# A minibinder against the arsenical resistance repressor ArsD

The starting design was a 77-residue minibinder that laid its first strand alongside a strand of ArsD, the arsenical resistance operon transcriptional repressor from Paenibacillus. All structures and outcomes described here were predicted by computation, and none was measured.

Target sequence, possibly a single domain of the protein: MKKIDVFDSGGCCSTNVTDPKAKMNSIRFSAAANNLFVKGYDINRYSLLSHTEVFNSNEQVKTLMDADLNNLPITIVNGEVVKTQDFPSNEELSEWLNISVEEILKKQTVNIQINSCQDSE

Starting design: GTYPFEILFEEDGTIELKEVDPPPGRKPREFILRPDPETESTNYVEEKGEPISKDEVRQILARLKRLSPNPFRLVIQ

Predicted complex (target, then binder):
Amino acid sequence: MKKIDVFDSGGCCSTNVTDPKAKMNSIRFSAAANNLFVKGYDINRYSLLSHTEVFNSNEQVKTLMDADLNNLPITIVNGEVVKTQDFPSNEELSEWLNISVEEILKKQTVNIQINSCQDSE
Amino acid sequence: GTYPFEILFEEDGTIELKEVDPPPGRKPREFILRPDPETESTNYVEEKGEPISKDEVRQILARLKRLSPNPFRLVIQ
């Protein structure tokens, strides 16, 4: 199964809070990624503001960032850079993971542990 | 106990949960987490079906954060 890592700027004070299109696309990608994660896919999103060490430890990401910060977001599939400057589309995720877009957007059953004492029920 | 829920992360940031196969005599617990327009990490909870306690909601939210181990903007503030 392919591993997908997406490296994002974290919106250091620029586009993630003030550009509605970029914000909606970021939210769209997070929803797709979360749906895939609960289905068992290995997909991760890293923020430069929160995970600086992960960015610096990946020589491909570091090289692209040092050349142009606008290369973010950067997508790596199984250790290879496959996309820069935007988040993966649902169609790209579908192709890389061999899963239909319909399945990416479909509900998934998960088991949730809920502990209730007699007093709270 | 451990309960099966259908979960969906919607493209607008909404998260839907609905209990599957509730015990006899009880309706499925169902609720929706809507994104706060100002802080994408704070969601409003809309309850449907069987009422749930604040403690149960808190446990479900903690589980959802583990099901989204990536530091997505949707859950960070």

Backbone hydrogen bonds paired binder G1, Y3, F5 and I7 with target I114, I112, V110 and Q108, respectively. At the strand's end, binder F9 rested against a target helix, and binder E11 reached target R28, N90 and L105. The binder's first helix covered target I114, while its loops met target K23, I27, S30, R45 and H51.

Each candidate made two swaps in the working design, meaning the best binder so far, and was compared with it.

## Q to D at position 59, R to L at position 73

These swaps were predicted to be tolerated, and the working design stayed as it was. In the binder helix, the shorter D59 gave up packing against target I114 and N115, but kept a hydrogen bond to N115 and added bonding to S116, perhaps an even trade. Binder L73 lost the arginine's faint contact with target R45.

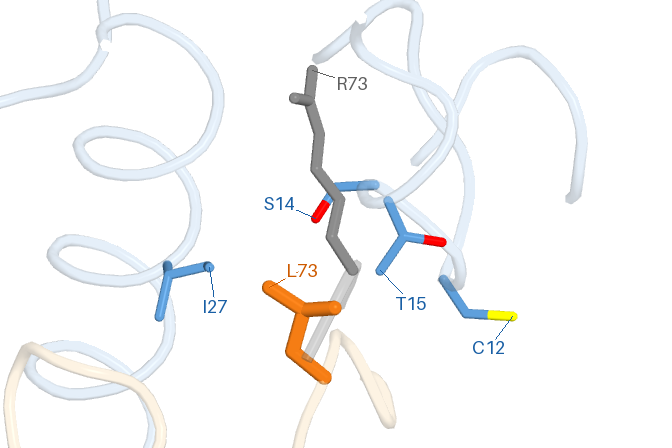
R to L at position 73, with the old binder laid onto the new pose, the old side chain gray, the new one orange, and target C12, S14, T15 and I27 blue. The close-ups each come from a single predicted structure, whose polar contacts are dashed; the text counts only contacts that most of the models share.

## Q to E at position 59, P to D at position 71

Little change was expected from this pair, which was not adopted. Binder E59, similar in length to glutamine, still met target I114 and bonded to the N115 backbone. Binder D71 lost the proline's packing against target R45 and H51, suggesting that this loop contact was dispensable.

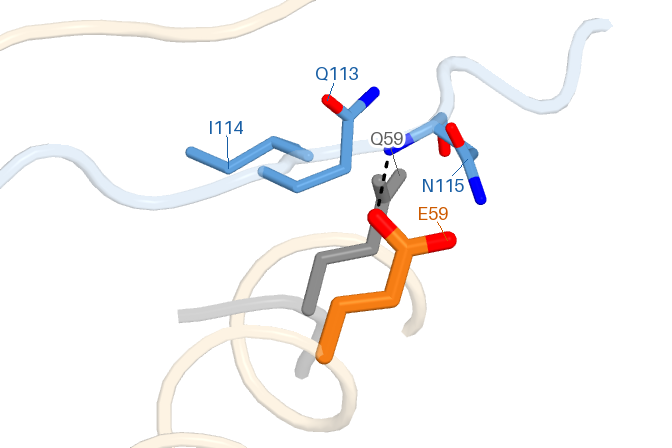
Q to E at position 59, beside target Q113, I114 and N115.

## E to V at position 10, E to R at position 56

The combination was predicted to be severely damaging. Binder E10 had only grazed target A31, while E56 in the binder helix had rested on target I114. The swaps removed two negative charges and added a positive one, but the candidate could not be placed reliably, leaving the cause open.

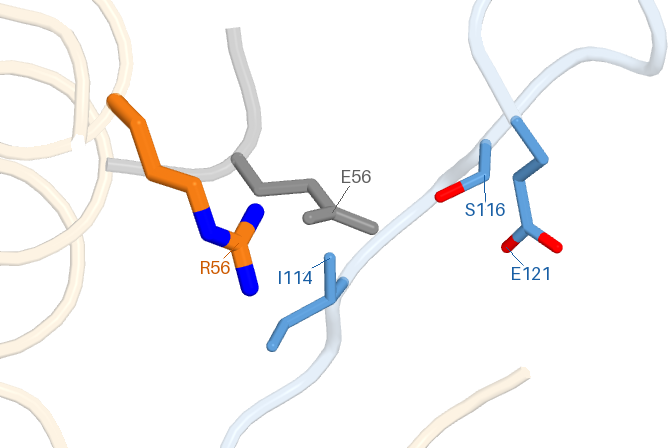
E to R at position 56, overlaid on the earlier pose near target I114, S116 and E121.

## E to T at position 6, F to L at position 9

These first-strand swaps were expected to hurt badly, and no dependable pose emerged. Binder E6 had lain against target K107, and binder F9 against target A31, N34, N35 and V38. Leucine may cover that helical surface less well than a flat ring, although losing the acid beside the lysine could also have mattered.

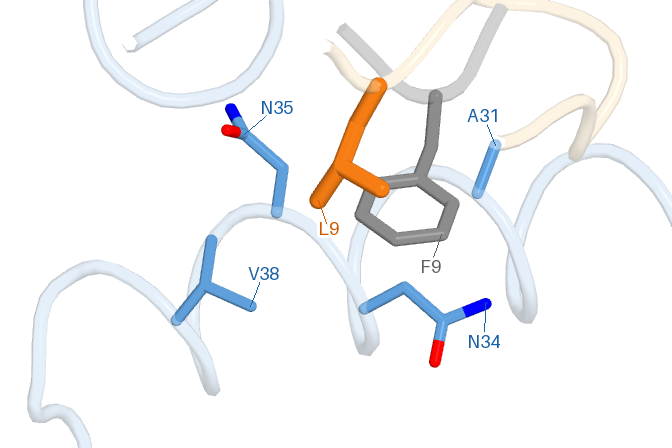
F to L at position 9, with target A31, N34, N35 and V38.

## F to P at position 9, E to R at position 11

Heavy damage was predicted, with the binder's placement uncertain. Proline removed both the aromatic ring and the backbone NH at a position whose backbone had bonded to target N35. Binder R11 put a positive charge where glutamate had met target R28. Either could have unsettled this end of the strand.

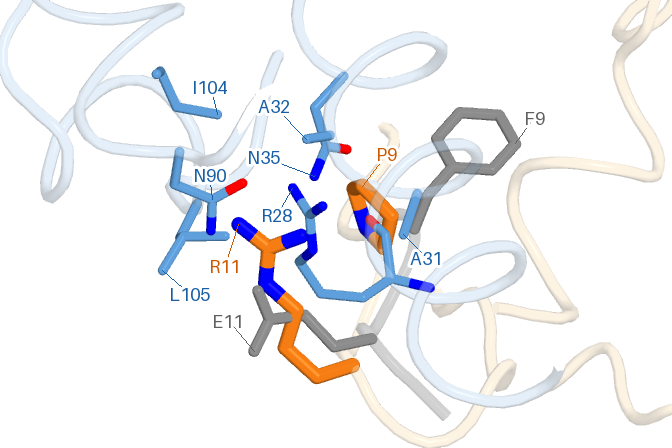
F to P at position 9 and E to R at position 11, overlaid on the earlier pose near target R28, A31, N35, N90 and L105.

## R to Q at position 63, P to I at position 69

This pair was predicted to be advantageous and entered the working design. Where binder R63 had only brushed target I112, Q63 packed against target I112 and Q113 and bonded to the latter's backbone. In the binder loop, I69 reached target R45, whereas proline had made no lasting contact. Both sites gained contacts, so neither could take sole credit.

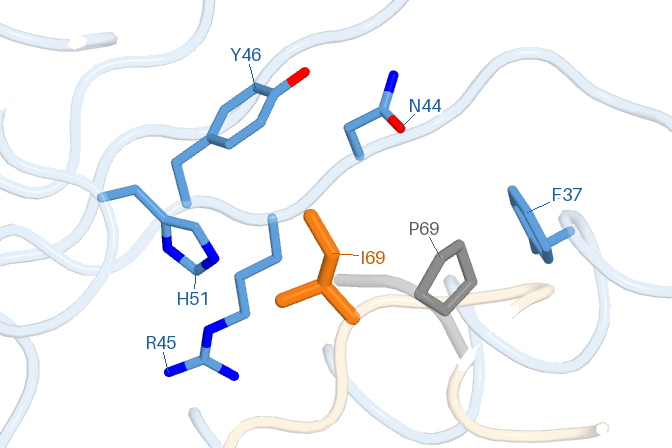
P to I at position 69, with target F37, N44, R45, Y46 and H51.

## I to Y at position 7, R to K at position 66

The swaps were expected to hurt and were dropped. Binder Y7 kept its backbone pairing with target Q108 and reached target V38, while binder F9 lost its own contact with that valine. The larger ring may have competed with F9 for space. Binder K66, like the arginine, only skimmed target F37.

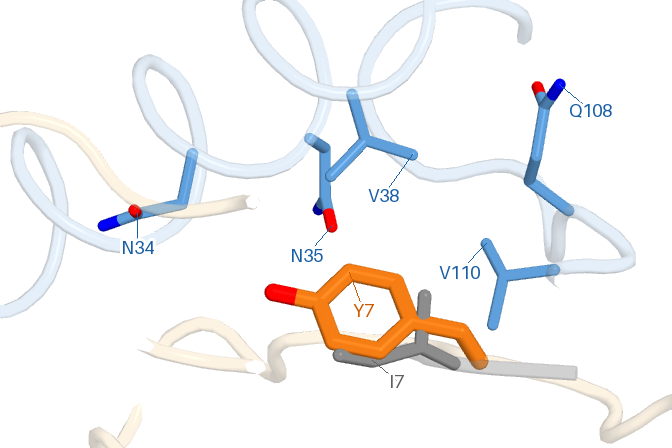
I to Y at position 7, among target N34, N35, V38, Q108 and V110.

## T to I at position 2, F to L at position 31

Together these were expected to help, and both were carried forward. Binder I2 still lay against target N111 but lacked threonine's hydrogen bond to target Q113. Position 31, in the binder's third strand, had no persistent target contact before or after. The contacts did not explain the gain, though isoleucine's preference for strands might have contributed.

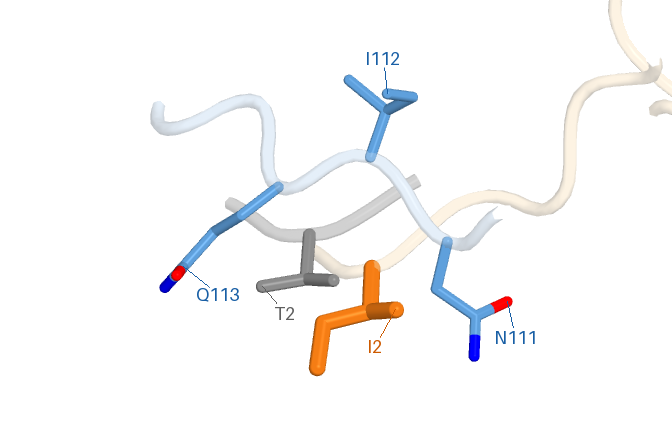
T to I at position 2, beside target N111, I112 and Q113.

## P to L at position 4, I to S at position 7

This pair was predicted to be strongly damaging. Binder S7 retained only glancing contacts where isoleucine had paired with target Q108 and packed against Q108 and V110. A small polar side chain probably supported the strand poorly here. Binder position 4 stayed marginal, shifting its light contact from target T109, V110 and N111 to I112.

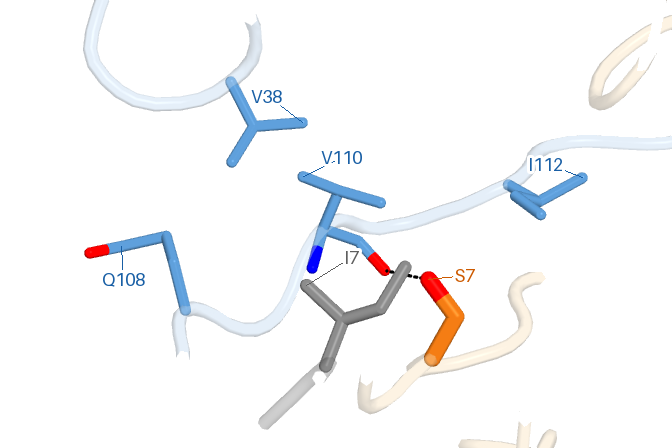
I to S at position 7, with target V38, Q108, V110 and I112.

## Y to R at position 3, F to A at position 9

Replacing both aromatic residues was expected to hurt greatly, and the candidate had no trustworthy pose. Binder Y3 had paired with target I112 and covered I114, while binder F9 had covered target A31, N34 and N35. The strand may have lost support near both ends at once.

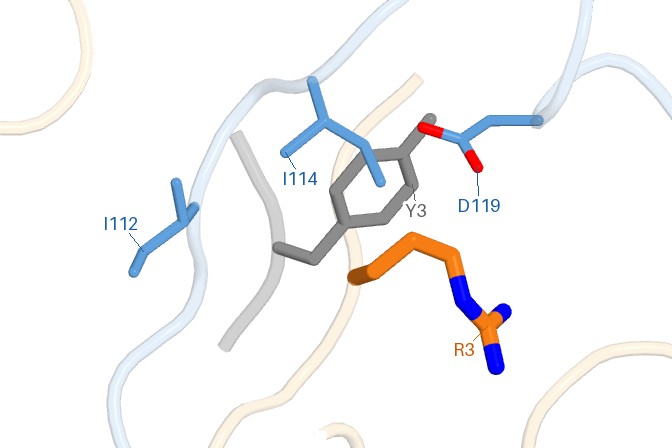
Y to R at position 3, near target I112, I114 and D119.

## F to L at position 9, E to Q at position 40

The prediction was again one of severe damage, without a reliable placement. By this stage, binder loop residue E40 scarcely reached target K23. Loss of the binder's F9 ring therefore seemed the likelier cause, in keeping with the earlier leucine candidate, though it was not tested alone.

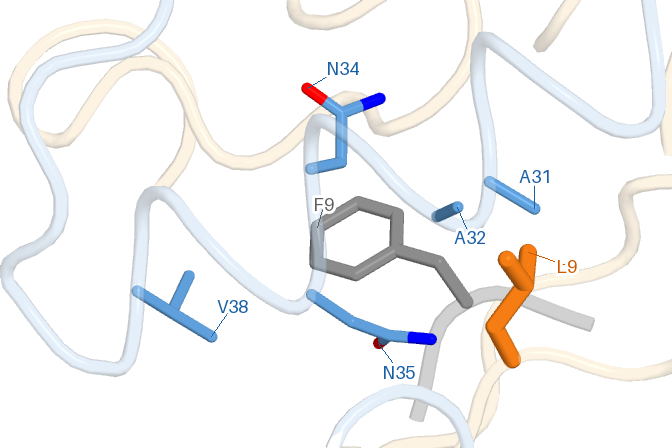
F to L at position 9, overlaid on the earlier pose beside target A31, A32, N34, N35 and V38.

## E to Q at position 38, V to L at position 57

Predicted to be advantageous, these swaps joined the working design. Neither binder position, 38 in a loop or 57 in the first helix, held a steady target contact before or after, so the contacts offered no explanation. Better packing within the binder or its reduced negative charge remained possibilities.

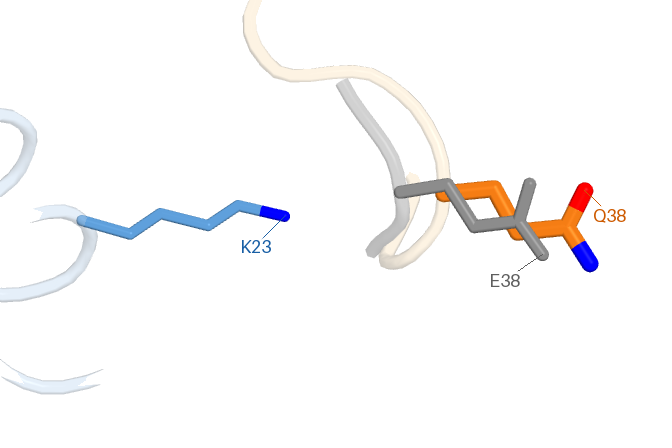
E to Q at position 38, shown with target K23.

## E to D at position 11, L to F at position 67

This combination was expected to hurt substantially. Binder D11 still touched target R28 but lost the packing against L105 and the hydrogen bond to N90, plausibly because aspartate is one carbon shorter. Binder F67 met target V110 as leucine had. A new contact between binder I60 and target I112 did not compensate.

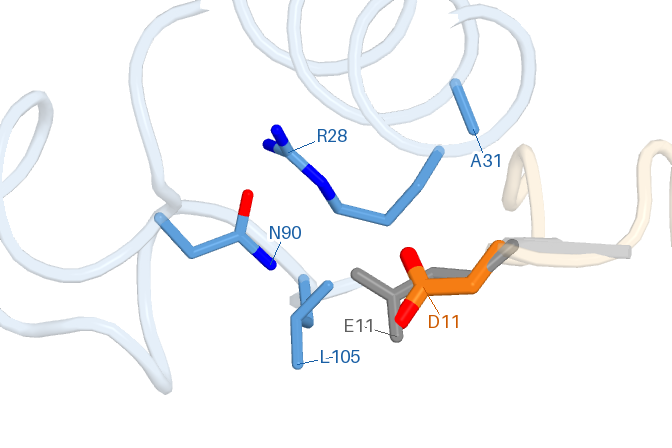
E to D at position 11, among target R28, A31, N90 and L105.

## E to Q at position 16, S to R at position 68

The pair was predicted to be damaging. Only faint contacts disappeared, those of binder position 16 with target K107 and position 68 with target F37. Meanwhile binder L17 and I60 gained packing against target I112, and binder E40 formed a salt bridge with target K23. These changes did not account for the decline.

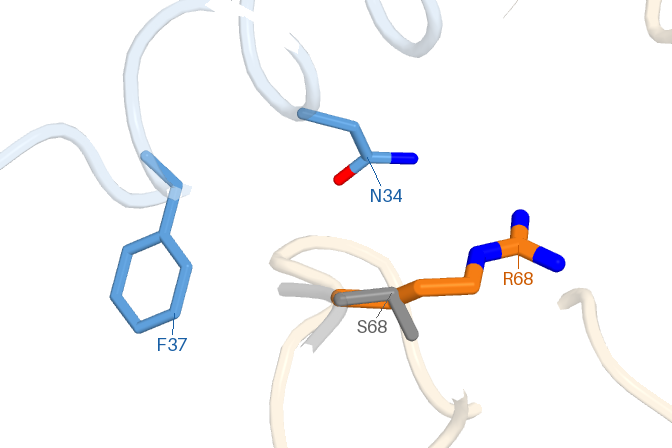
S to R at position 68, beside target N34 and F37.

## I to V at position 7, Q to R at position 63

These swaps were predicted to be tolerated, but were not kept. Binder V7 preserved the strand pairing and packed against target V38, Q108 and V110, as suits another branched hydrophobic residue. Binder R63 lost target Q113, and binder I69 lost target I43. New packing of binder L17 and I60 against target I112 may have offset those losses.

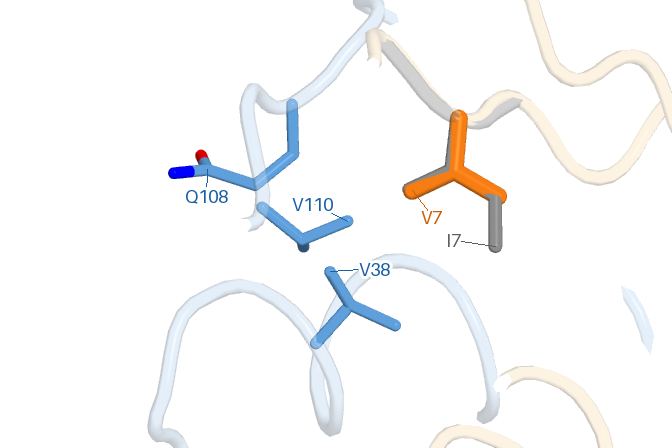
I to V at position 7, with target V38, Q108 and V110.

## F to Y at position 9, E to Y at position 56

The two tyrosines were expected to hurt. Binder Y9 retained the contacts with target A31, N34 and N35, and binder Y56 still met target I114, so no lost contact explained the result. Unlike the nonaromatic replacements at position 9, tyrosine came with a defined pose, consistent with a preference for a ring there.

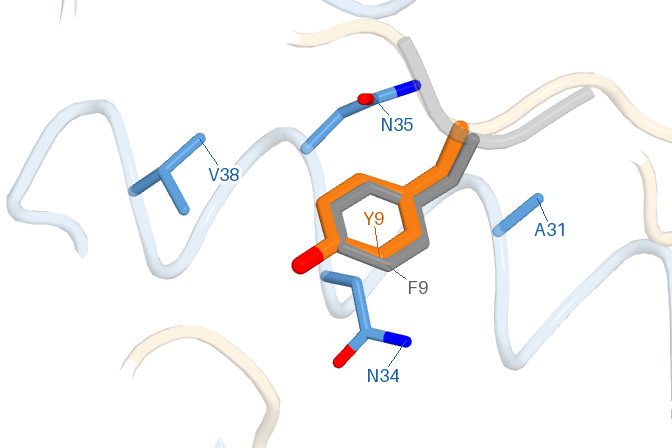
F to Y at position 9, beside target A31, N34, N35 and V38.

## L to M at position 8, S to R at position 68

This candidate's swaps were predicted to be highly damaging. Binder M8 stayed against target K107, and binder R68 settled onto target F37. However, binder L67 lost target V110, and binder I69 lost target A33 and its backbone bond to target N34. The bulky arginine may have disturbed its neighbours, though these losses had not accompanied it earlier. New salt bridges to target K23 and K107 did not rescue the candidate.

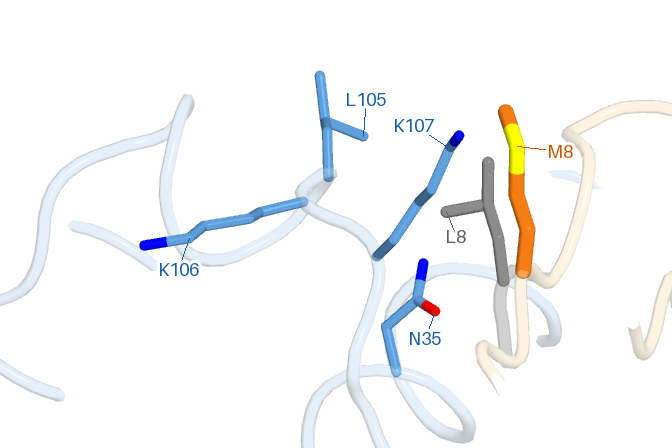
L to M at position 8, near target N35, L105, K106 and K107.

## Y to W at position 3, I to Y at position 7

Enlarging both strand residues was expected to hurt severely. Binder W3 kept the contacts with target I112 and I114. Binder Y7 again reached target V38, and this time binder F9 lost its packing against target N35, a further hint that tyrosine at position 7 crowded the nearby ring.

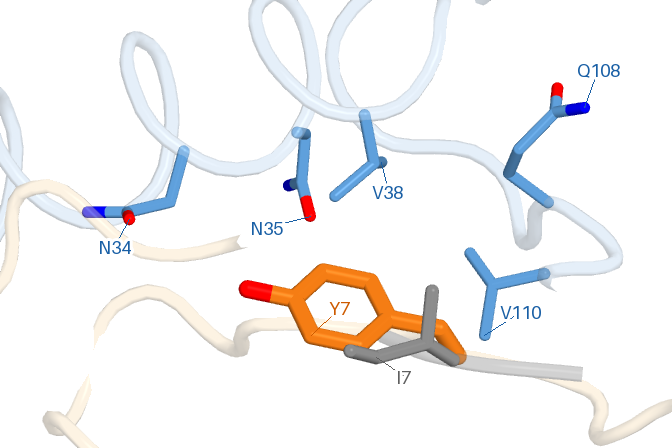
I to Y at position 7, with target N34, N35, V38, Q108 and V110.

## P to F at position 4, E to V at position 56

The swaps were predicted to be very damaging, and no credible pose remained to show why. Binder P4 had lightly touched target T109, V110 and N111, and binder E56 had rested on target I114. Both positions may have been too exposed to suit more hydrophobic side chains.

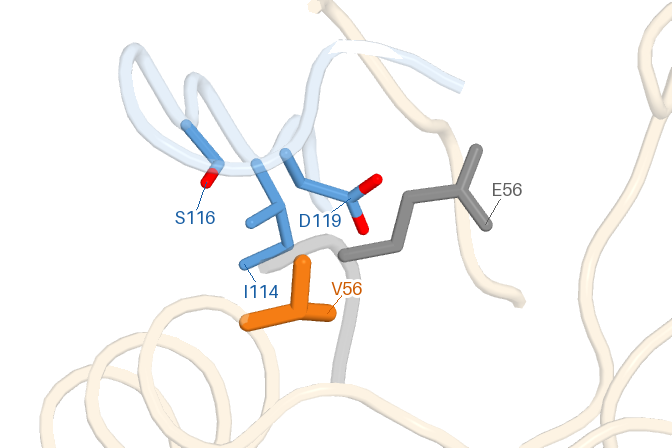
E to V at position 56, near target I114, S116 and D119.

## The final design

The best design overall was: GIYPFEILFEEDGTIELKEVDPPPGRKPRELILRPDPQTESTNYVEEKGEPISKDELRQILAQLKRLSINPFRLVIQ

It carried T to I at position 2, F to L at position 31, E to Q at position 38, V to L at position 57, R to Q at position 63 and P to I at position 69. Together these were predicted to be highly advantageous over the start, with a confidently modelled interface. The strand pairing survived, and binder I69 now lay against target A33, F37, I43, N44 and R45, with its backbone bonded to target N34.

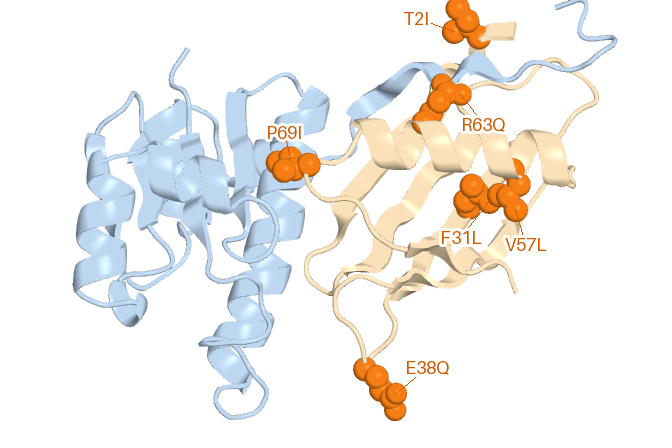
The final complex, with the target pale blue, the binder pale orange and the side chains that differ from the start as orange spheres.

## What ArsD wanted from a binder

The predictions favored a binder strand paired through positions 1, 3, 5 and 7 with target Q108 to I114, with aromatic residues at 3 and 5 covering the target's isoleucines. They preferred isoleucine or valine at binder position 7, phenylalanine at 9 against the target helix, and glutamate at 11, long enough to reach target N90.

Beside that strand, the favored binder covered target V110 to N115 with its helix residues E56, Q59, I60, Q63 and L67, and set its hydrophobic I69 against the patch around target F37 and R45. Binder positions 59, 63, 71 and 73 allowed some variation.

The predictions disfavored candidates with a nonaromatic residue at binder position 9, tyrosine or serine at 7, a shorter or positive side chain at 11, arginine at 68, large hydrophobic residues at 4, or the tested replacements for glutamate at 56. Because swaps always came in pairs, each of these preferences remained an inference.